Engineer: How does a small protein grip a site that combines exposed backbone, greasy helix side chains and a scattering of positive charges? The target is a C-type lectin domain-containing protein from the ananassae subgroup, and the binder is an 84-residue minibinder.

Target: MGKVNWHAASSKCGALGGELMVLDDYEDYLKTTMFLKSQGLLASEDWKNSLWAGIHRLGNGVDFRKSKNGEDPFLPWVPGEPNNGNPEEACVAFGNYLKTNGYIDFQCTSENPYVCQHPKIRENYLCIKREYFVETIF

Starting binder: GNSSIDLVKPDEKEIVKALKKAKKKKTVLIYVQSKKELIKIIKIIIKIFLKSGPSELQIRSTRFDFNGDGGAIYSIEVVLIDNN

In silico complex, binder last:
Amino acid sequence: MGKVNWHAASSKCGALGGELMVLDDYEDYLKTTMFLKSQGLLASEDWKNSLWAGIHRLGNGVDFRKSKNGEDPFLPWVPGEPNNGNPEEACVAFGNYLKTNGYIDFQCTSENPYVCQHPKIRENYLCIKREYFVETIF
Amino acid sequence: GNSSIDLVKPDEKEIVKALKKAKKKKTVLIYVQSKKELIKIIKIIIKIFLKSGPSELQIRSTRFDFNGDGGAIYSIEVVLIDNN
């Protein structure tokens, strides 16, 4: 059950209450790459082991957009990608290719592994300031 | 500047070591494989912060599911900020 086409991967993530992985910016790229490497998910340079991402150009065949909301994504392509001469490669995966971690465009029918991420709901975020504790005591 | 990102094992001694070396702004990345462990590690981080010098603690967490096979992993990003 580890490898499916892009549409099945997207549907599976949605059923879990999440979405296919999308990188927000360069800092997210660095943190997520480090994380995926720690899980052994970027060890193979075989393109079929690249992880489906929540990005495609199926809308107009040209513009890569986030599948969730159609917004422009941050796009850290591996060197030489995307292959603009092949419109059938309309889906995006993240992997280790040509000794680089980054996005690669693939046929949406390709069977690849995937990672679901859950929405960053108002930032699962805790902020504690020391001044609140000190002033409360005195 | 002096900011860095350190990947740290979910072990109290390693977390203490990593957070103790915070100078100006320090980001520590930890991952755990359950919500129970997530809560445990967050409690440890708060405990360390309350006994330390920095003025502010920020914690951010993201959940990932791999291939739909049930193994969830939680990332924990810890930032200590010293505003003086």
């Amino acid at each position: 059950m580890g490898k499916v086409n892009w549409h099945a991967a997207s549907s599976k993530c949605g059923a879990l209450g999440g979405e296919l992985m999308v990188l927000d910016d360069y800092e997210d790229y660095l943190k997520t790459t480090m994380f995926l490497k720690s899980q052994g998910l970027l060890a193979s340079e075989d393109w079929k082991n690249s992880l489906w991402a929540g990005i495609h150009r199926l809308g107009n065949g040209v513009d890569f957009r986030k599948s969730k909301n159609g917004e422009d994504p941050f796009l850290p392509w591996v060197p030489g990608e995307p292959n603009n001469g092949n419109p059938e490669e309309a889906c995006v995966a993240f992997g280790n290719y040509l000794k680089t971690n980054g996005y690669i465009d693939f046929q949406c029918t390709s069977e690849n592994p995937y990672v679901c991420q859950h929405p960053k709901i108002r930032e699962n975020y805790l902020c504690i300031k020391r001044e609140y504790f000190v002033e409360t005591i005195f | 500047g002096n900011s860095s990102i350190d990947l740290v094992k979910p072990d109290e001694k390693e977390i203490v070591k990593a957070l103790k070396k915070a100078k100006k702004k320090k980001t520590v990345l930890i991952y755990v494989q359950s919500k129970k462990e997530l809560i445990k590690i967050i409690k440890i981080i708060i405990k360390i912060f309350l006994k330390s010098g920095p003025s502010e603690l920020q914690i951010r967490s993201t959940r990932f599911d791999f291939n739909g096979d049930g193994g969830a992993i939680y990332s924990i990003e810890v930032v200590l900020i010293d505003n003086n």

Analyst: The binder lays its third strand along the target's backbone and rests its sheet against a helix. All structures and outcomes here are computed predictions, not measurements. Each round mutates the template, meaning the best binder so far, and is ranked against it.

Engineer: The binder's loop residue Pro54 hydrogen-bonds through its backbone to target Arg130. Does P54Q leave binding unchanged?

Analyst: Yes, predicted binding is about the same, so the template stays. Gln54 keeps that bond, which probably depends little on the side chain, although binder Ser52 loses its own backbone bond to Arg130.

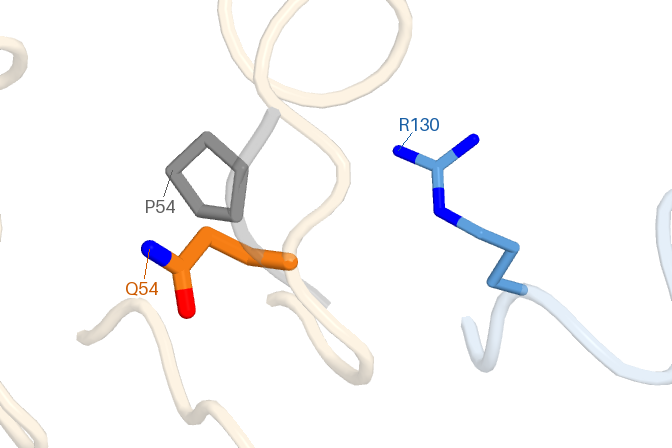
P54Q is shown beside target Arg130, with the old side chain gray, the new one orange and the target blue. These views use one predicted model apiece and draw its polar contacts as dashes; the text follows the consensus of the predictions, so the two can differ.

Engineer: Ser55, in the binder's third strand, pairs backbones with target Arg130. True or false: S55Y would boost affinity.

Analyst: True, predicted affinity goes up, and S55Y enters the template. The pose shifts: Tyr55 pairs with target Cys127, and binder Leu57 with target Tyr125. Binder Ile46 moves from target Ile128 to Tyr125. The gain may come from this realignment of the strands more than from the ring's own contacts.

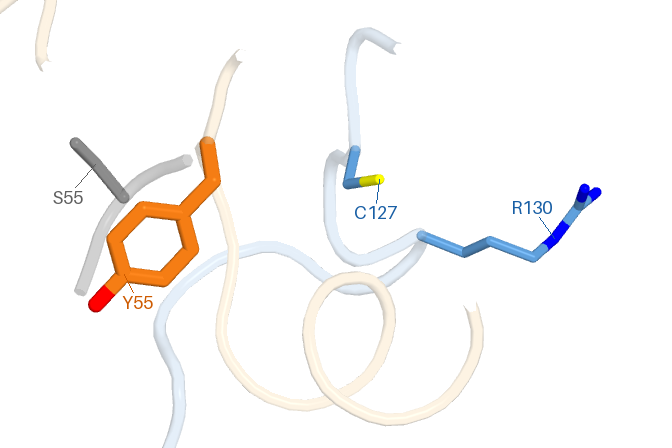
S55Y is shown with target Cys127 and Arg130.

Engineer: Further along that strand, Arg63 lies against target His118 and pairs with its backbone. Is R63Y an upgrade?

Analyst: No, it is a severe predicted downgrade and is dropped. The binder has no reliable modelled placement, so contacts cannot explain the loss.

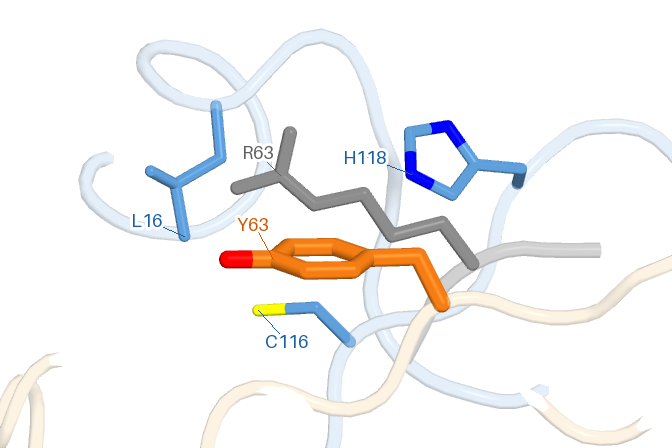
R63Y is shown with target Leu16, Cys116 and His118.

Engineer: In the template, third-strand Ser61 pairs backbones with target Ile121. Is the effect of S61Q on affinity positive, negative, or null?

Analyst: Strongly negative in the prediction, so serine stays. Gln61 only grazes Ile121, while binder Ile46 and Leu57 lose their packing against target Tyr125 and Cys127, respectively. A larger side chain may disturb the close fit of the strands.

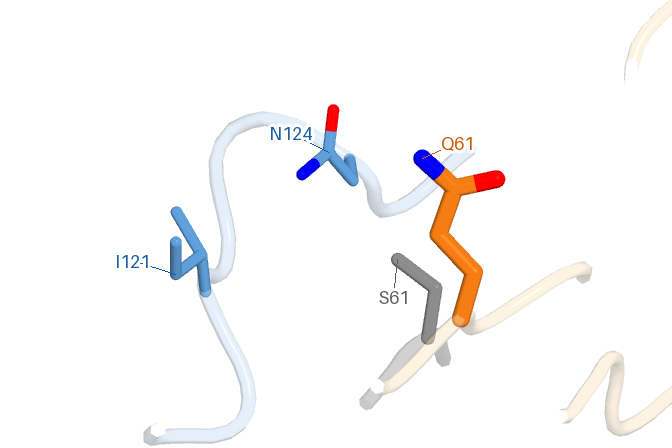
S61Q is shown with target Ile121 and Asn124.

Engineer: Its neighbor Arg60 rests on target Arg122, close to that positive charge and to target Lys31. Would R60D count as affinity-maturing?

Analyst: Yes, it matures predicted affinity and is carried forward. Asp60 contacts target Lys120 and forms a salt bridge with Arg122. Replacing repulsion with attraction in this basic patch is the likely reason.

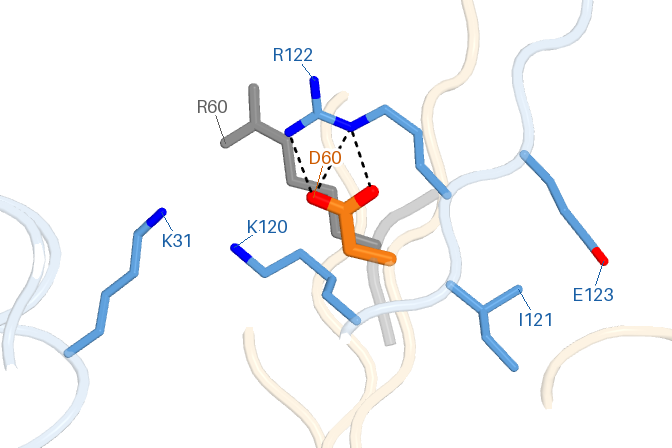
R60D is shown among target Lys31, Lys120 and Arg122.

Engineer: Tyr31, in the binder's second strand, leans on target Phe35. Does Y31P leave binding unchanged?

Analyst: No, modelled binding goes up, and the template takes Y31P. Pro31 still touches Phe35. Binder Leu7, Gln33 and Ser75 gain contacts with target Ser38, Gln39 and Phe35, respectively, though binder Phe66 leaves Phe35. Proline often disrupts strands, but here removing a bulky ring may let the sheet settle against the helix.

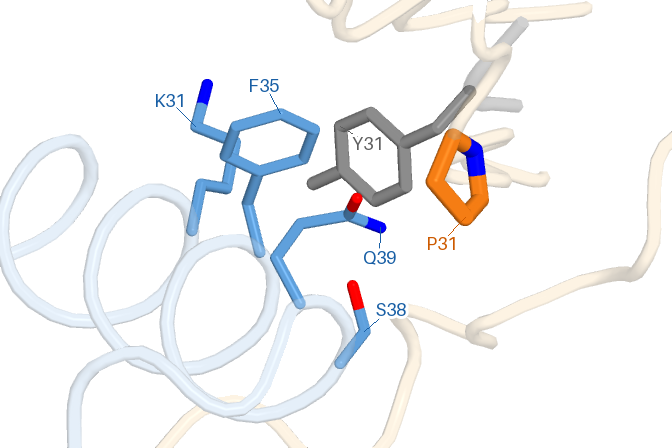
Y31P is shown with target Phe35, Ser38 and Gln39.

Engineer: Next come T27L, I73V and S75L together. Second-strand Thr27 has no lasting target contact. In the fourth strand, Ile73 touches target Phe35 and Gln39, and Ser75 touches Phe35. True or false: the set would boost affinity.

Analyst: True, computed affinity goes up, and all three are kept. Leu27 reaches target Lys31, while Val73, Leu75 and once again binder Phe66 gather around Phe35. Binder Glu77 gains a salt bridge to target Lys120. Better hydrophobic cover of the helix plausibly helps, but this round cannot divide the credit.

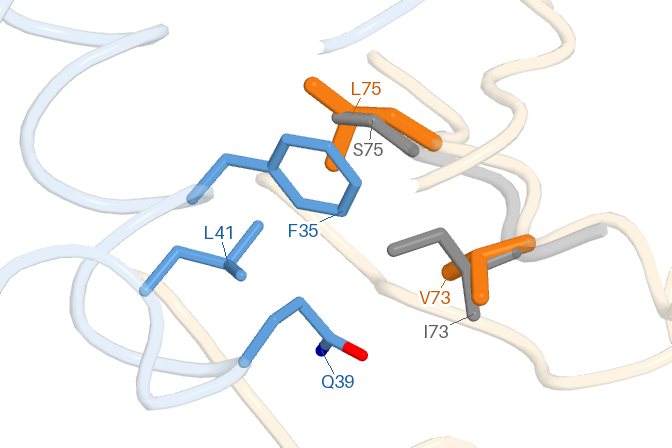
I73V and S75L are shown with target Phe35, Gln39 and Leu41.

Engineer: Third-strand Glu56 only brushes target Asn124 and Tyr125. Is E56I an upgrade?

Analyst: No, more of a predicted sidegrade, and it is not kept. Ile56 settles against Asn124, and binder Gln58 gains hydrogen bonds to target Arg122 and Asn124. The added contacts bring no clear benefit, perhaps because they are peripheral.

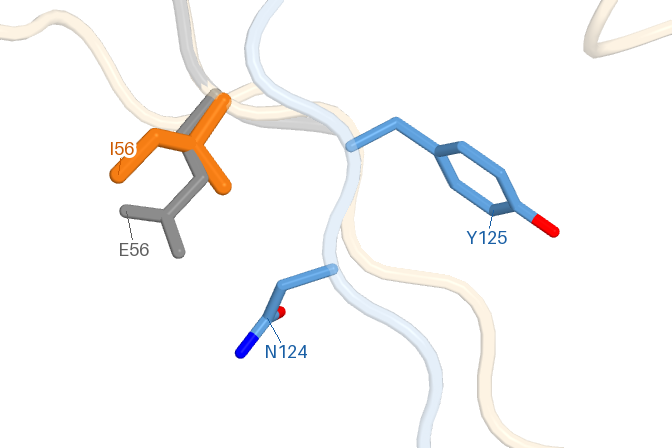
E56I is shown with target Asn124 and Tyr125.

Engineer: First-strand Leu7 contacts target Met34 and Ser38, Glu56 skims target Asn124 and Tyr125, and Arg63 holds target His118. Is the combined effect of L7H, E56D and R63T positive, negative, or null?

Analyst: Sharply negative for predicted affinity, so the template stands. No trustworthy binding geometry emerges. That echoes R63Y and casts suspicion on losing Arg63, but a polar histidine facing the helix could also contribute.

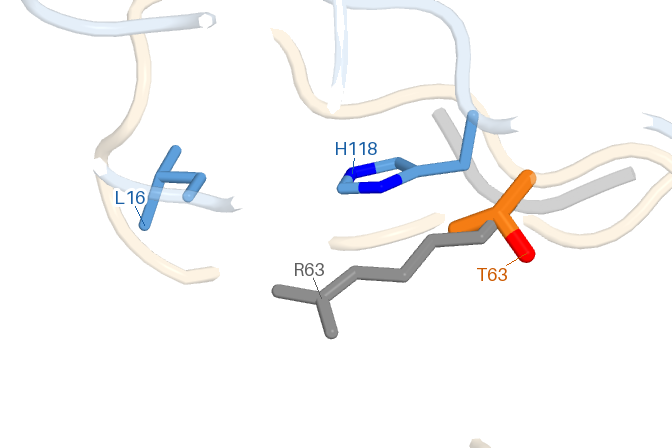
R63T is shown with target Leu16 and His118.

Engineer: Consider L57I, R63F and F64M, all in the third strand. Leu57 contacts target Tyr125 and Cys127, Arg63 meets target His118, and Phe64 sits against target Phe35, Val115 and Gln117. Would these mature affinity?

Analyst: No, they erode predicted affinity badly and are discarded. Each new residue keeps its predecessor's partners, yet binder Leu50 loses its backbone bond to target Ile128, and binder Tyr55 and Asp65 lose packing. Altered shapes may unsettle the wider interface, though no single mutation can be blamed.

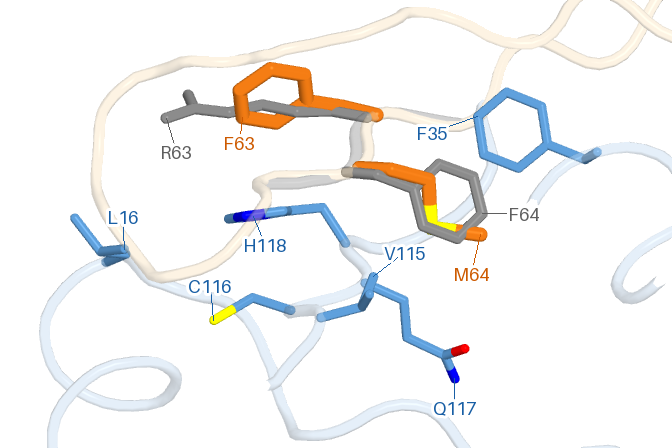
F64M and R63F are shown with target Phe35, Val115, Gln117 and His118.

Engineer: Binder Tyr55 pairs with and lies against target Cys127, and Ser61 pairs with target Ile121. Fourth-strand Glu77 forms salt bridges with target Lys31 and Lys120. Do Y55H, S61R and E77F leave binding unchanged?

Analyst: No, predicted binding goes down steeply, and none is kept. Arg61 gains a salt bridge to target Glu123, but His55 retains only the backbone bond. Phe77 touches target Glu27 and Lys31 without a charge to offer. The lost lysine bridges and extra bulk at binder position 61 are plausible costs.

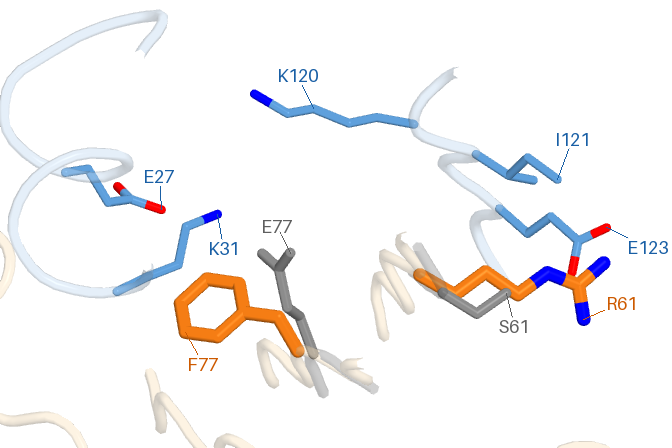
S61R and E77F are shown with target Glu27, Lys31, Lys120, Ile121 and Glu123.

Engineer: The binder's loop residue Lys51 is near the like charge of target Arg130. Ser61 bonds to target Ile121, and Leu75 covers target Phe35. True or false: K51R, S61I and L75E would boost affinity.

Analyst: False; computed affinity falls far, and the template holds. Arg51 has no stable partner, Ile61 keeps the backbone bond, and Glu75 still meets Phe35. A carboxylate probably suits that greasy ring poorly, although the other mutations may share the blame.

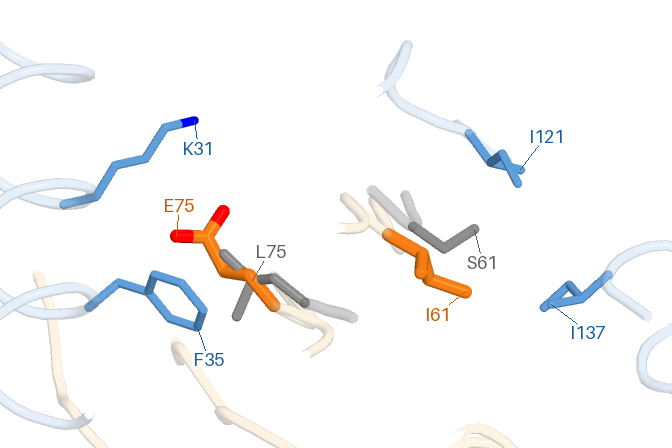
S61I and L75E are shown with target Phe35 and Ile121.

Engineer: Now take K51Y, D65K and F66Y. Lys51 sits near target Arg130. Third-strand Asp65 touches target Leu16, pairs with Cys116 and hydrogen-bonds to His118. Binder Phe66 nestles among target Phe35, Gln39, Leu41 and Val115. Is this an upgrade?

Analyst: No, a large predicted downgrade, so it is set aside. The pose moves, with Tyr51 against Arg130. Lys65 retains only its backbone pairing, and Tyr66 contacts just target Leu41 and Pro113. Losing both the His118 bond and the ring's contact with Phe35 may loosen this end of the strand.

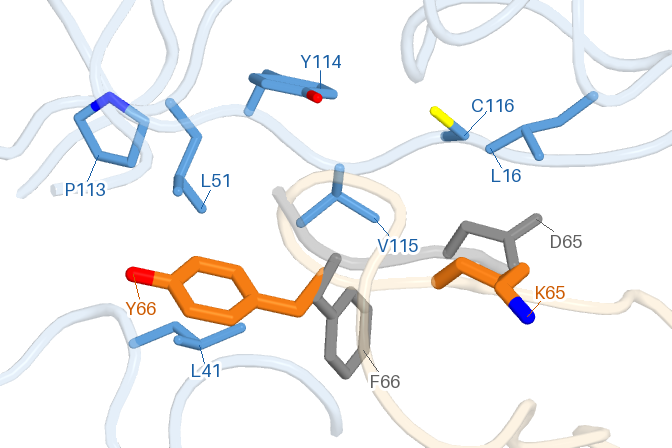
F66Y and D65K are shown with target Leu16, Leu41, Pro113, Val115 and Cys116.

Engineer: With Lys51 still close to target Arg130, is the effect of K51R alone positive, negative, or null?

Analyst: Essentially null in the prediction, so lysine stays. Arg51 leaves the same charge beside Arg130. This suggests that the earlier loss with K51R owes more to S61I, L75E or both.

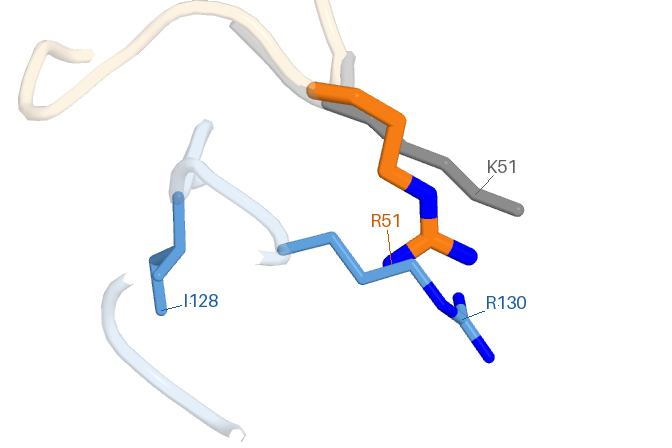
K51R is shown with target Ile128 and Arg130.

Engineer: Binder Tyr55, Ser61 and Asp65 pair with target Cys127, Ile121 and Cys116, respectively, and Asp65 also contacts target Leu16 and His118. Would Y55D, S61V and D65Y be affinity-maturing?

Analyst: No, they erode expected affinity and are not adopted. Tyr65 lies against Leu16, Cys116 and His118, but Val61 has no persistent contact. The pose shifts, and Asp55 pairs with target Arg130, as the starting serine does. Undoing the alignment that comes with Tyr55 may account for the decline.

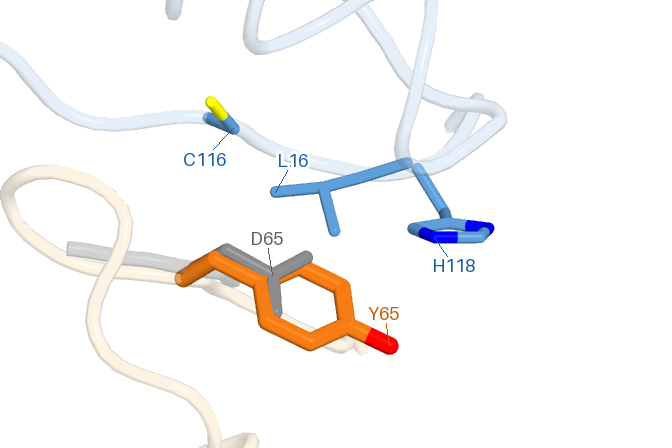
D65Y is shown with target Leu16, Cys116 and His118.

Engineer: Fourth-strand Leu75 rests on target Phe35. Does returning it to serine, L75S, leave binding unchanged?

Analyst: No, predicted binding goes down, so leucine stays. Ser75 still touches Phe35, and binder Leu29 trades target Lys31 for Phe35. This isolates one mutation from the earlier trio: Leu75 contributes, probably by burying more of the ring than serine can.

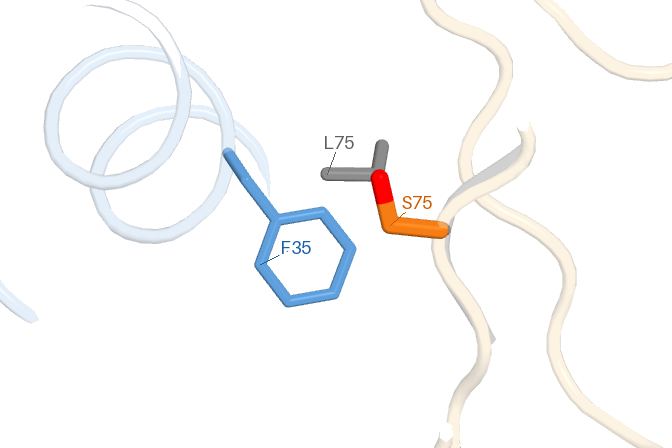
L75S is shown with target Phe35.

Engineer: Which variant ranks best overall?

Analyst: The one carrying T27L, Y31P, S55Y, R60D, I73V and S75L. Its predicted binding is far better than the starting binder's, and its interface is modelled with confidence.

Final binder: GNSSIDLVKPDEKEIVKALKKAKKKKLVLIPVQSKKELIKIIKIIIKIFLKSGPYELQIDSTRFDFNGDGGAVYLIEVVLIDNN

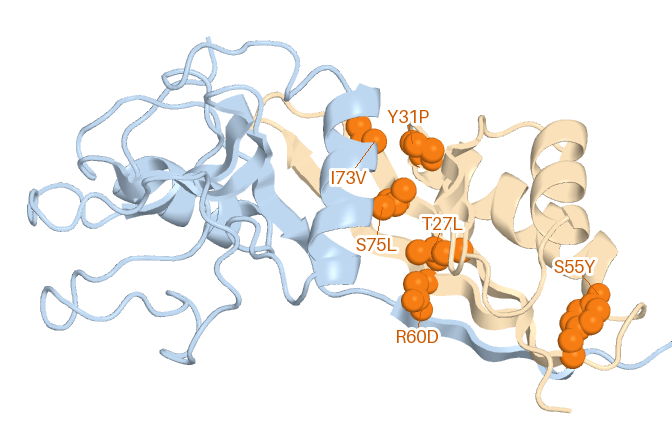
The final complex shows the target in pale blue and the binder in pale orange, with side chains that differ from the start as orange spheres.

Engineer: What does this target want from a binder?

Analyst: The predictions favor a long paired strand, running from binder Tyr55 at target Cys127 to binder Asp65 at target Cys116. Along it they favor a small serine at 61 and arginine at 63. Phe64, Asp65 and Phe66 appear to anchor one end, though they are only changed alongside other mutations.

Around target Phe35, the predictions favor nonpolar side chains, notably compact Pro31 and larger Leu75 on the binder. Facing target Lys31, Lys120 and Arg122, they favor acids: binder Asp60 and, less directly supported, Glu77. Binder positions 51, 54 and 56 tolerate the single mutations tried.

The predictions argue against bulk at binder position 61, replacing Arg63, a positive charge at 60, and a polar or charged residue at 75. An extra local contact seems worth little if the strand pairing loosens elsewhere.